# Antibody Fv variants against holo-[acyl-carrier-protein] synthase

The target is bacterial holo-[acyl-carrier-protein] synthase, the enzyme that attaches a phosphopantetheine arm to acyl carrier protein.

Target sequence: MSKIIGVGTDIVEVGRVLKSCEKHSFLNKYYTEAERELIKRRKSCAATNFAGKEAVAKAFGTGFLNCMPEDIEILRDEKGKPYVNLSEKAEKIVKEKGITKIHISLSDTDKLAMAYAVAEGD

The site is a highly charged, mostly helical surface, and the binder is an antibody Fv.

Starting design: VH: EVQLVQSGAEVKKPGSSVKVSCKASGGALSKYTISWVRQAPGQGLEWMGVIITSLGYLNYAQKFQGRVTITADESTSTAYMELSSLRSEDTAVYYCAREDTDDPEKVYWGQGTLVTVSS VL: NFMLTQPHSVSESPGKTVTISCTRSSGTISAYYVQWYQQRPGSAPTTVIYEDSKRPSGVPDRFSGSIDSSSNSASLTISGLKTEDEADYYCQSPGTGNQYGVFGGGTKLTVL

The two are predicted to dock like this:
């Protein structure tokens, strides 16, 4: 029987994230290479992924204290559904907390992006 | 300055295949997005596909799915586009275009390769 | 799948302003980046606008790009029109999957 280990949500202003992405240093620091290619194809993903990383970190219960935003990679499958890939560092954190699956949902308007994350364990 | 040098013009018969090369000077392919774009005489630009070797990413336009193969050889800094089962409407100038993944301002185009398909 | 629709041709006098539209048939245009290319006869295209509104080095500031979410369209605006601006202009924007680099049909700009 699965149980909820944690939940997280975040809301960000799309314009602020996109403006930050104009700086090469911010893009390279916050996003993986695969995420940067996704953003190049669909710029709104910068904002929804930013919110997603924050939401996932909150669902861990520690925020980014023990991992960085780049440790939480958020991509899209063939149908456009978001999914989470974790670095080796972040995988260790989720195993310690008994987390076996992370669910994520993303939504946006022209002005706001939001994310909701659920960390599930057995 | 980066230059993309494409292979020379080709004349092909219907039903055959063509393979166009695109050699990049001044850098490895792994840092770049390589797209293939064609233009039939008097017509507009038509995107065919993309390769990004650093990500293992490869994608083709639906119109060309099953007929186009895009590859890259990192050791020679050369990308290739092969189009099979050629038809007369495949007569076009074929371009490669290179984009720096981290600097989208720097897009470079090859000189183009004319492929003529006639019986 | 989606299309980008441009007018076939536009014309205007030197010194005036012309606007070329690029309308996206499906998906929200403001969620993606739009590029604009200029192509003179016999030459490869060159970028005049990237990432919706940014100009590469060497492109005059009389070239500008914009997005209109209400009409789901992008626009290339050329002010202070010069005879050297006479060319074909293409918009380009990505989609998902096998629509990575869709081009508009192109617009022939004539400077009279």
């Amino acid at each position: 029987m699965s149980k909820i280990i944690g939940v997280g949500t975040d809301i960000v202003e799309v314009g602020r994230v996109l403006k930050s992405c104009e700086k090469h240093s911010f893009l390279n620091k916050y996003y993986t290479e695969a995420e940067r290619e996704l953003i190049k194809r669909r710029k709104s993903c910068a904002a929804t992924n930013f919110a997603g990383k924050e939401a996932v970190a909150k669902a861990f219960g520690t925020g980014f204290l023990n991992c960085m935003p780049e440790d939480i990679e958020i991509l899209r499958d063939e149908k456009g559904k978001p999914y989470v890939n974790l670095s080796e560092k972040a995988e260790k954190i989720v195993k310690e907390k008994g987390i076996t699956k992370i669910h994520i949902s993303l939504s946006d308007t022209d002005k706001l992006a939001m994310a909701y994350a659920v960390a599930e364990g057995d | 300055e980066v230059q993309l040098v494409q292979s020379g013009a080709e004349v092909k018969k219907p039903g055959s295949s063509v393979k166009v090369s695109c050699k990049a000077s001044g850098g490895a392919l792994s840092k770049y997005t390589i797209s293939w774009v064609r233009q039939a005489p008097g017509q507009g630009l038509e995107w065919m596909g993309v390769i990004i070797t650093s990500l293992g990413y490869l994608n083709y336009a639906q119109k060309f799915q099953g007929r186009v193969t895009i590859t890259a050889d990192e050791s020679t800094s050369t990308a290739y586009m092969e189009l099979s089962s050629l038809r007369s409407e495949d007569t076009a100038v074929y371009y490669c275009a290179r984009e720096d993944t981290d600097d989208p301002e720097k897009v470079y185009w090859g000189q183009g390769t004319l492929v003529t398909v006639s019986s | 799948n989606f299309m980008l629709t441009q007018p076939h041709s536009v014309s205007e006098s030197p010194g005036k302003t012309v606007t070329i539209s690029c309308t996206r048939s499906s998906g929200t245009i403001s969620a993606y980046y739009v590029q604009w290319y200029q192509q003179r006869p016999g030459s490869a295209p060159t970028t005049v606008i990237y990432e919706d509104s940014k100009r590469p080095s060497g492109v005059p500031d009389r070239f500008s790009g914009s997005i209109d979410s209400s009409s789901n369209s992008a626009s290339l605006t050329i002010s202070g029109l010069k005879t050297e601006d006479e060319a074909d202009y293409y918009c380009q924007s990505p989609g998902t999957g096998n629509q990575y680099g869709v081009f508009g049909g192109g617009t022939k700009l004539t400077v009279l």

Residues labelled heavy or light belong to the antibody, and each chain is numbered sequentially. In the starting model, the heavy chain covers target Glu33, Ala34 and Glu37 and forms salt bridges with target Arg36 and Lys40. The light chain meets the largely basic stretch from target Lys40 to Ser44.

All structures and binding outcomes here come from computation, not experiment. Each mutant is built from and compared with the incumbent, the best design so far.

## 1. Heavy Y57P

Proline replaces heavy Tyr57, a CDR-H2 residue that only grazes target Arg41. Computed binding goes down sharply, and the mutant cannot be placed reliably on the target. With so little contact to lose, the likelier cause is that proline, with its constrained backbone and missing amide hydrogen, distorts the loop.

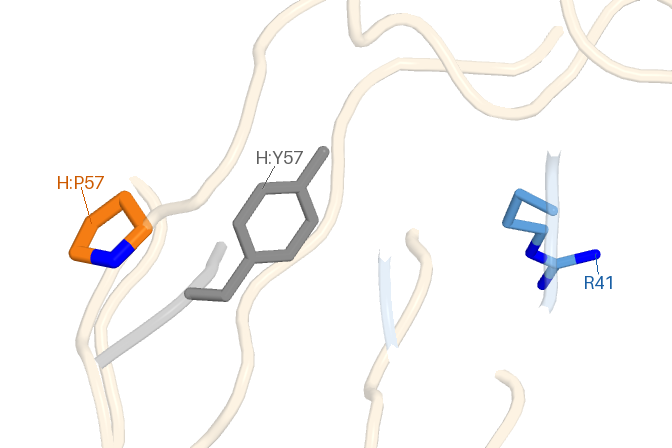
Heavy Y57P beside target Arg41, with the old side chain gray, the new one orange and the target blue. The close-ups each come from a single predicted structure, whose polar contacts are dashed; the text goes by what most predictions agree on, which may be fewer bonds.

## 2. Heavy L55Y and light K54H

Heavy Leu55 in CDR-H2 rests against target Glu33, Ala34 and Glu37, while light Lys54 in CDR-L2 brushes target Glu22. The mutant is predicted to bind far worse. No dependable pose emerges. Tyrosine may be too bulky for leucine's place on the helix, though the two substitutions cannot be separated.

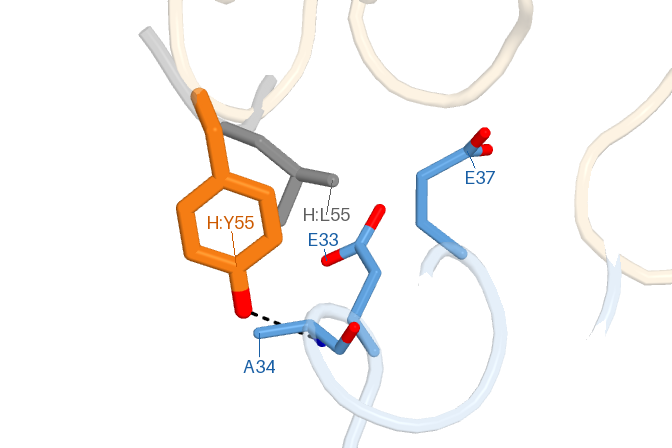
Heavy L55Y with target Glu33, Ala34 and Glu37.

## 3. Light Y32F and Y33R

In CDR-L1, light Tyr32 lies against target Arg42, and light Tyr33 against target Lys40 and Lys43. Changing both sends computed binding far down and leaves the pose uncertain. Phenylalanine removes only a hydroxyl, whereas arginine brings positive charge beside two lysines, making it the more plausible, though unproven, cause.

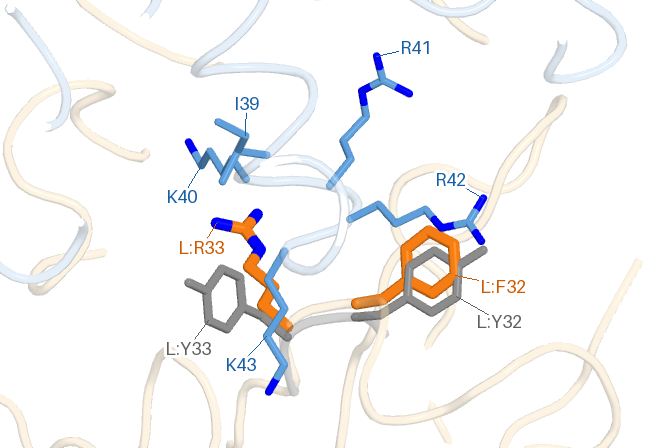
Light Y32F and Y33R, overlaid on the earlier pose, with target Ile39 through Lys43.

## 4. Heavy E99Q and light Y33K

Heavy Glu99 in CDR-H3 forms a salt bridge with target Lys40, and light Tyr33 contacts both that lysine and target Lys43. This pair is predicted to bind much worse, with no trustworthy complex to inspect. Removing a negative charge and adding a positive one could each make the antibody less hospitable to target Lys40.

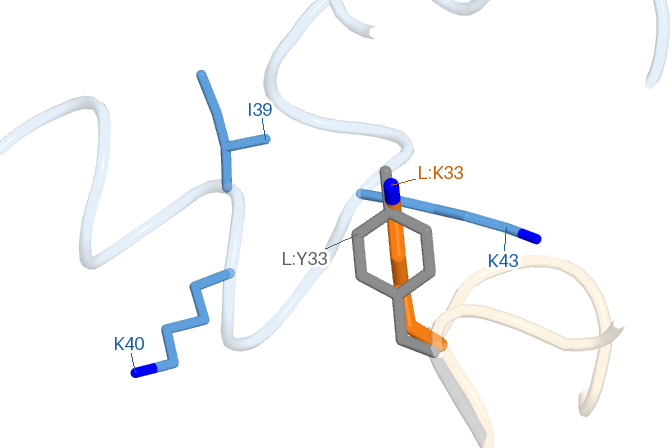
Light Y33K, overlaid on the earlier pose, with target Ile39, Lys40 and Lys43.

## 5. Heavy S54I and T101V

Heavy Ser54 in CDR-H2 hydrogen-bonds to target Glu33, while heavy Thr101 in CDR-H3 has no consistent partner. Computed binding goes down steeply, and the model settles on no clear arrangement. Isoleucine lacks serine's hydroxyl and could crowd the glutamate, but a contribution from valine cannot be excluded.

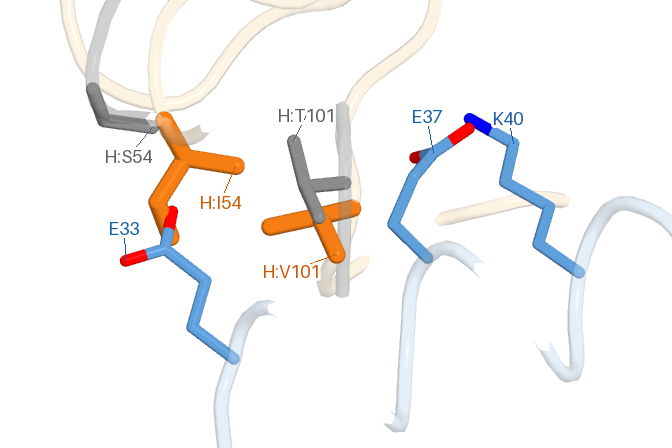
Heavy S54I and T101V, overlaid on the earlier pose, with target Glu33, Glu37 and Lys40.

## 6. Heavy L55D and D100E

Aspartate replaces heavy Leu55 against target Glu33, Ala34 and Glu37, and glutamate replaces heavy Asp100, a CDR-H3 residue without steady target contact. The mutant is predicted to bind far worse. Its placement is unreliable, but chemistry points toward L55D, which trades nonpolar packing for a carboxylate beside two glutamates. D100E preserves its charge.

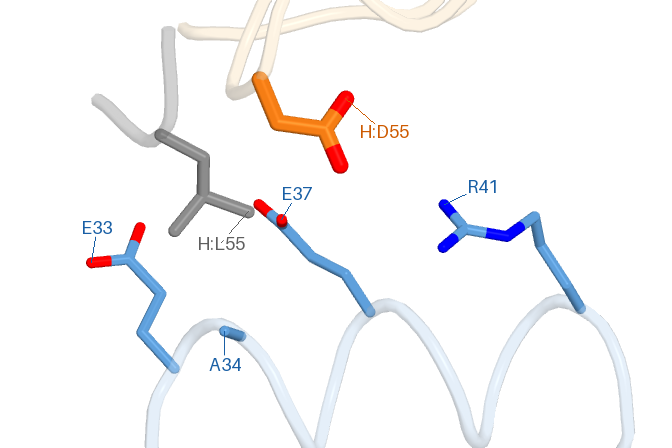
Heavy L55D with target Glu33, Ala34, Glu37 and Arg41.

## 7. Heavy L55E

Heavy Leu55, covering the same three target residues, now changes alone, to glutamate. Computed binding goes down by a wide margin, again without a credible pose. This position alone is therefore enough to disrupt the modelled interface, probably through lost packing and repulsion from target Glu33 and Glu37.

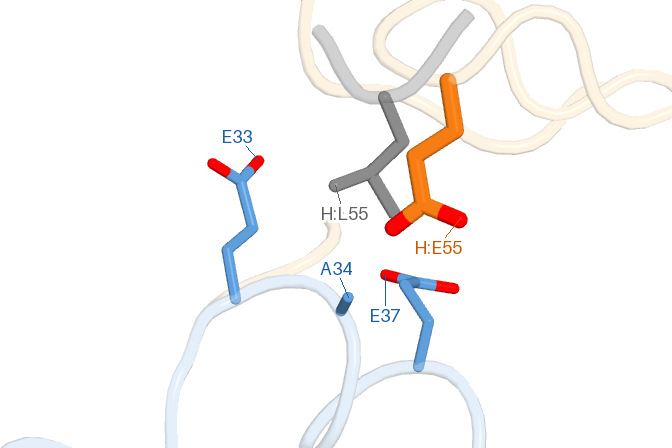
Heavy L55E with target Glu33, Ala34 and Glu37.

## 8. Light A31Q and Y100V

Light Ala31 in CDR-L1 makes backbone-to-backbone hydrogen bonds with target Lys43 and Ser44, and light Tyr100 in CDR-L3 leans on target Arg41. Computed binding is essentially unchanged, so the starting design remains the incumbent.

Light Gln31 keeps the backbone bonds, adds a hydrogen bond to target Arg42 and packs against target Ser44. Light Val100 still reaches target Arg41. Both substitutions may be tolerated because the original contacts survive, or their effects may cancel.

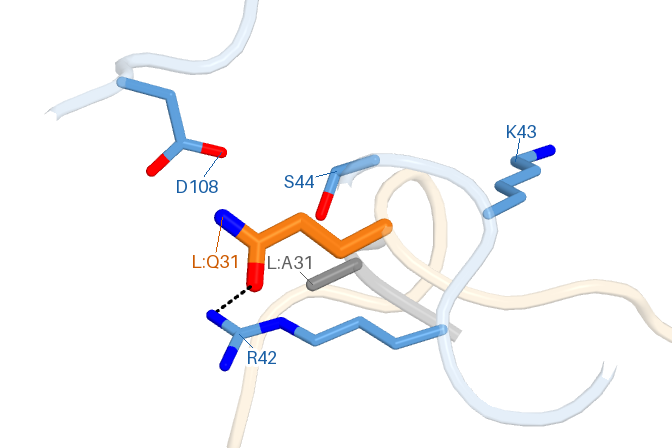
Light A31Q with target Arg42, Lys43, Ser44 and Asp108.

## 9. Heavy T101I and light P94S

Heavy Thr101 makes no lasting target contact, and light Pro94 in CDR-L3 sits against target Arg41. The mutant is predicted to bind better and becomes the incumbent, carrying both substitutions forward.

Heavy Ile101 now packs against target Glu33, Arg36 and Glu37, while light Ser94 retains the contact with target Arg41. Charged side chains have hydrocarbon stems that isoleucine can cover. That plausibly explains the gain, although serine may contribute.

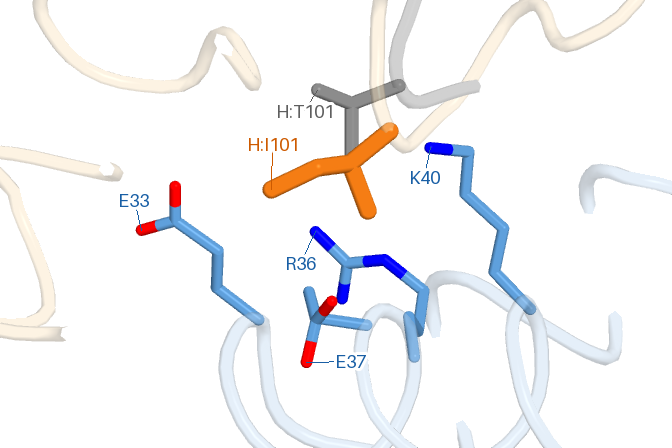
Heavy T101I with target Glu33, Arg36, Glu37 and Lys40.

## 10. Heavy I101E and light S30R

Heavy Ile101 lies across target Glu33, Arg36 and Glu37, and light Ser30 in CDR-L1 just reaches target Lys43. With both positions charged, computed binding goes down heavily and no convincing pose remains. Either could meet a like charge: the glutamate near the target's acidic pair, or the arginine near its lysine.

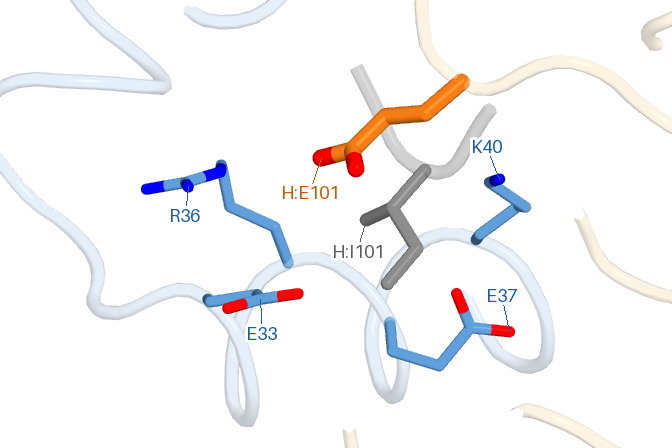
Heavy I101E with target Glu33, Arg36, Glu37 and Lys40.

## 11. Heavy Y57I

Heavy Tyr57, with its marginal contact to target Arg41, becomes isoleucine. Computed binding goes up, and the substitution joins the incumbent.

Heavy Ile57 packs against target Glu37, although heavy Ile101 loses contact with target Glu33. A compact branched side chain seems to fit this helix better than the tyrosine ring, without the backbone constraint of proline.

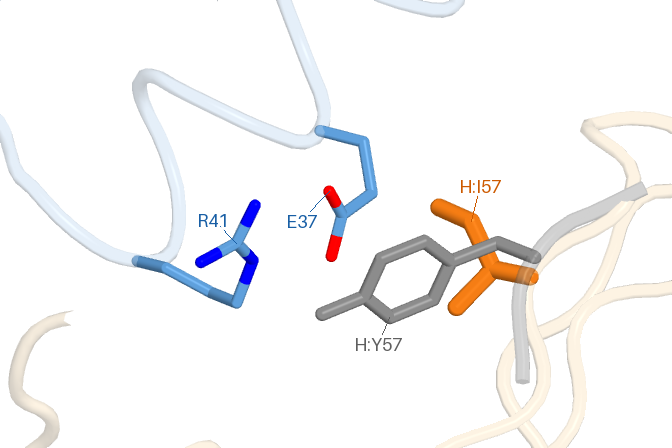
Heavy Y57I with target Glu37 and Arg41.

## 12. Light Y33D and Y100D

Aspartates replace light Tyr33, which contacts target Lys40 and Lys43, and light Tyr100, which contacts target Arg41. The mutant is predicted to bind worse and is set aside.

The antibody adopts a different pose. Light Asp33 touches target Ser25, with a backbone hydrogen bond, while light Asp100 forms a salt bridge with target Lys29 and a hydrogen bond with target Tyr30. Complementary charge apparently cannot replace the packing these positions supply at the original site.

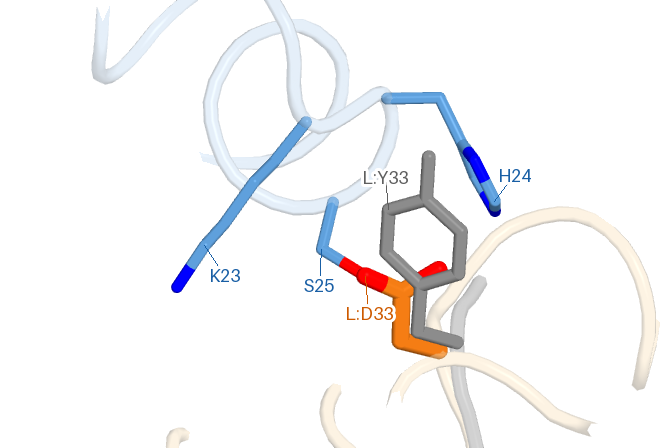
Light Y33D with target Lys23, His24 and Ser25, the earlier binder overlaid on the mutant's pose.

## 13. Heavy L55K

Lysine takes the place of heavy Leu55 against target Glu33, Ala34 and Glu37. Computed binding goes down markedly, and the incumbent stands.

Heavy Lys55 only skims target Glu37. Light Gly95 and Gly97 gain backbone hydrogen bonds to target Arg41, but light Ser94 loses its packing there, as does heavy Ile101 on target Arg36. Since both charges fare badly at heavy position 55, leucine's nonpolar fit is probably what matters.

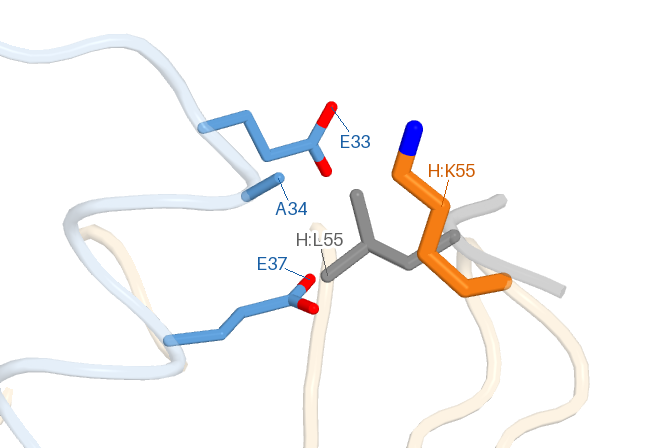
Heavy L55K with target Glu33, Ala34 and Glu37.

## 14. Heavy I101E

Heavy Ile101, now resting on target Arg36 and Glu37, becomes glutamate with no accompanying change. The mutant is predicted to bind far worse.

Heavy Glu101 sits close to target Glu33, and heavy Asp102 loses its salt bridge with target Arg36. Repulsion likely unsettles CDR-H3. This substitution could account for mutant 10 by itself, leaving the effect of light S30R unknown.

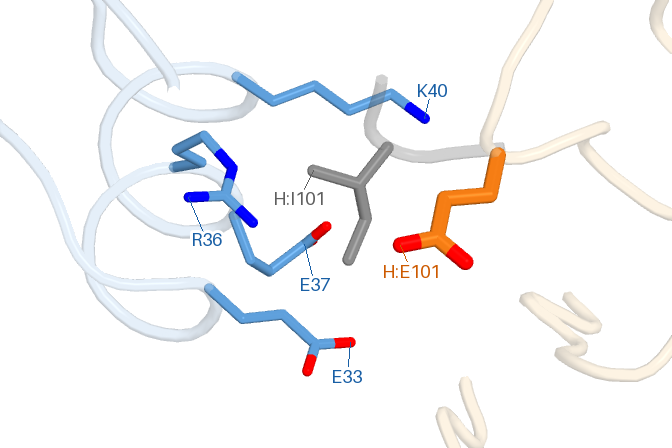
Heavy I101E beside target Glu33, Arg36, Glu37 and Lys40.

## 15. Heavy D102T and light T28R

Heavy Asp102 in CDR-H3 has a salt bridge with target Arg36 and a backbone hydrogen bond to target His24. Light Thr28 in CDR-L1 has no regular partner. Computed binding goes up, and both substitutions are kept.

Light Arg28 forms salt bridges with target Asp108 and Asp110 and lies against target Thr109. Heavy Thr102 packs against target Arg36. Heavy Ile101 trades that arginine for target Glu33 and, along with heavy Asp100, gains a backbone hydrogen bond to target Lys40. The new charge pairing is a likely contributor, but the CDR-H3 adjustment may matter too.

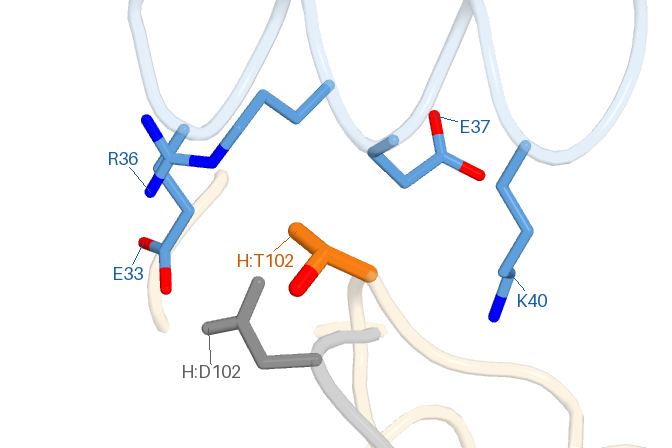
Heavy D102T with target Glu33, Arg36, Glu37 and Lys40, the earlier binder overlaid on the mutant's pose.

## Final design

Mutant 15 is the best overall, combining heavy Y57I, T101I and D102T with light T28R and P94S. It is predicted to bind far better than the starting design, and its interface is modelled with confidence.

Final sequence: VH: EVQLVQSGAEVKKPGSSVKVSCKASGGALSKYTISWVRQAPGQGLEWMGVIITSLGILNYAQKFQGRVTITADESTSTAYMELSSLRSEDTAVYYCAREDITDPEKVYWGQGTLVTVSS VL: NFMLTQPHSVSESPGKTVTISCTRSSGRISAYYVQWYQQRPGSAPTTVIYEDSKRPSGVPDRFSGSIDSSSNSASLTISGLKTEDEADYYCQSSGTGNQYGVFGGGTKLTVL

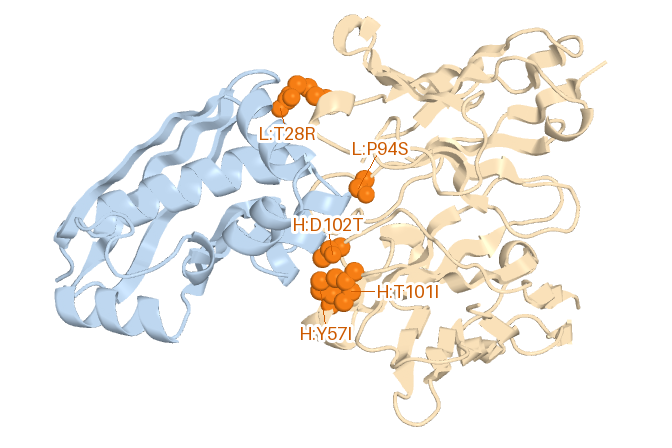
The final complex, with the target pale blue, the antibody pale orange and side chains that differ from the start as orange spheres.

## What this target wants

Around target Glu33, Ala34 and Glu37, the predictions favor branched nonpolar side chains despite the surface charge: heavy Ile52, Leu55, Ile57 and Ile101. Single substitutions support the last three.

Along the basic stretch, they favor keeping light Tyr32 and Tyr33 against target Lys40, Arg42 and Lys43, though these tyrosines are only changed in double mutants. Light position 31 supplies backbone hydrogen bonds, and light positions 94 and 100 cover target Arg41, each with some apparent freedom of side chain.

Charge appears useful where it has a specific partner: heavy Glu99 with target Lys40, light Asp52 with target Lys43, and light Arg28 with target Asp108 and Asp110.

The predictions disfavor either charge at heavy position 55, glutamate at heavy 101 and proline at heavy 57. With less certainty, because the substitutions come in pairs, they also argue against tyrosine at heavy 55, isoleucine at heavy 54, neutralizing heavy Glu99 and placing a charge at light 33.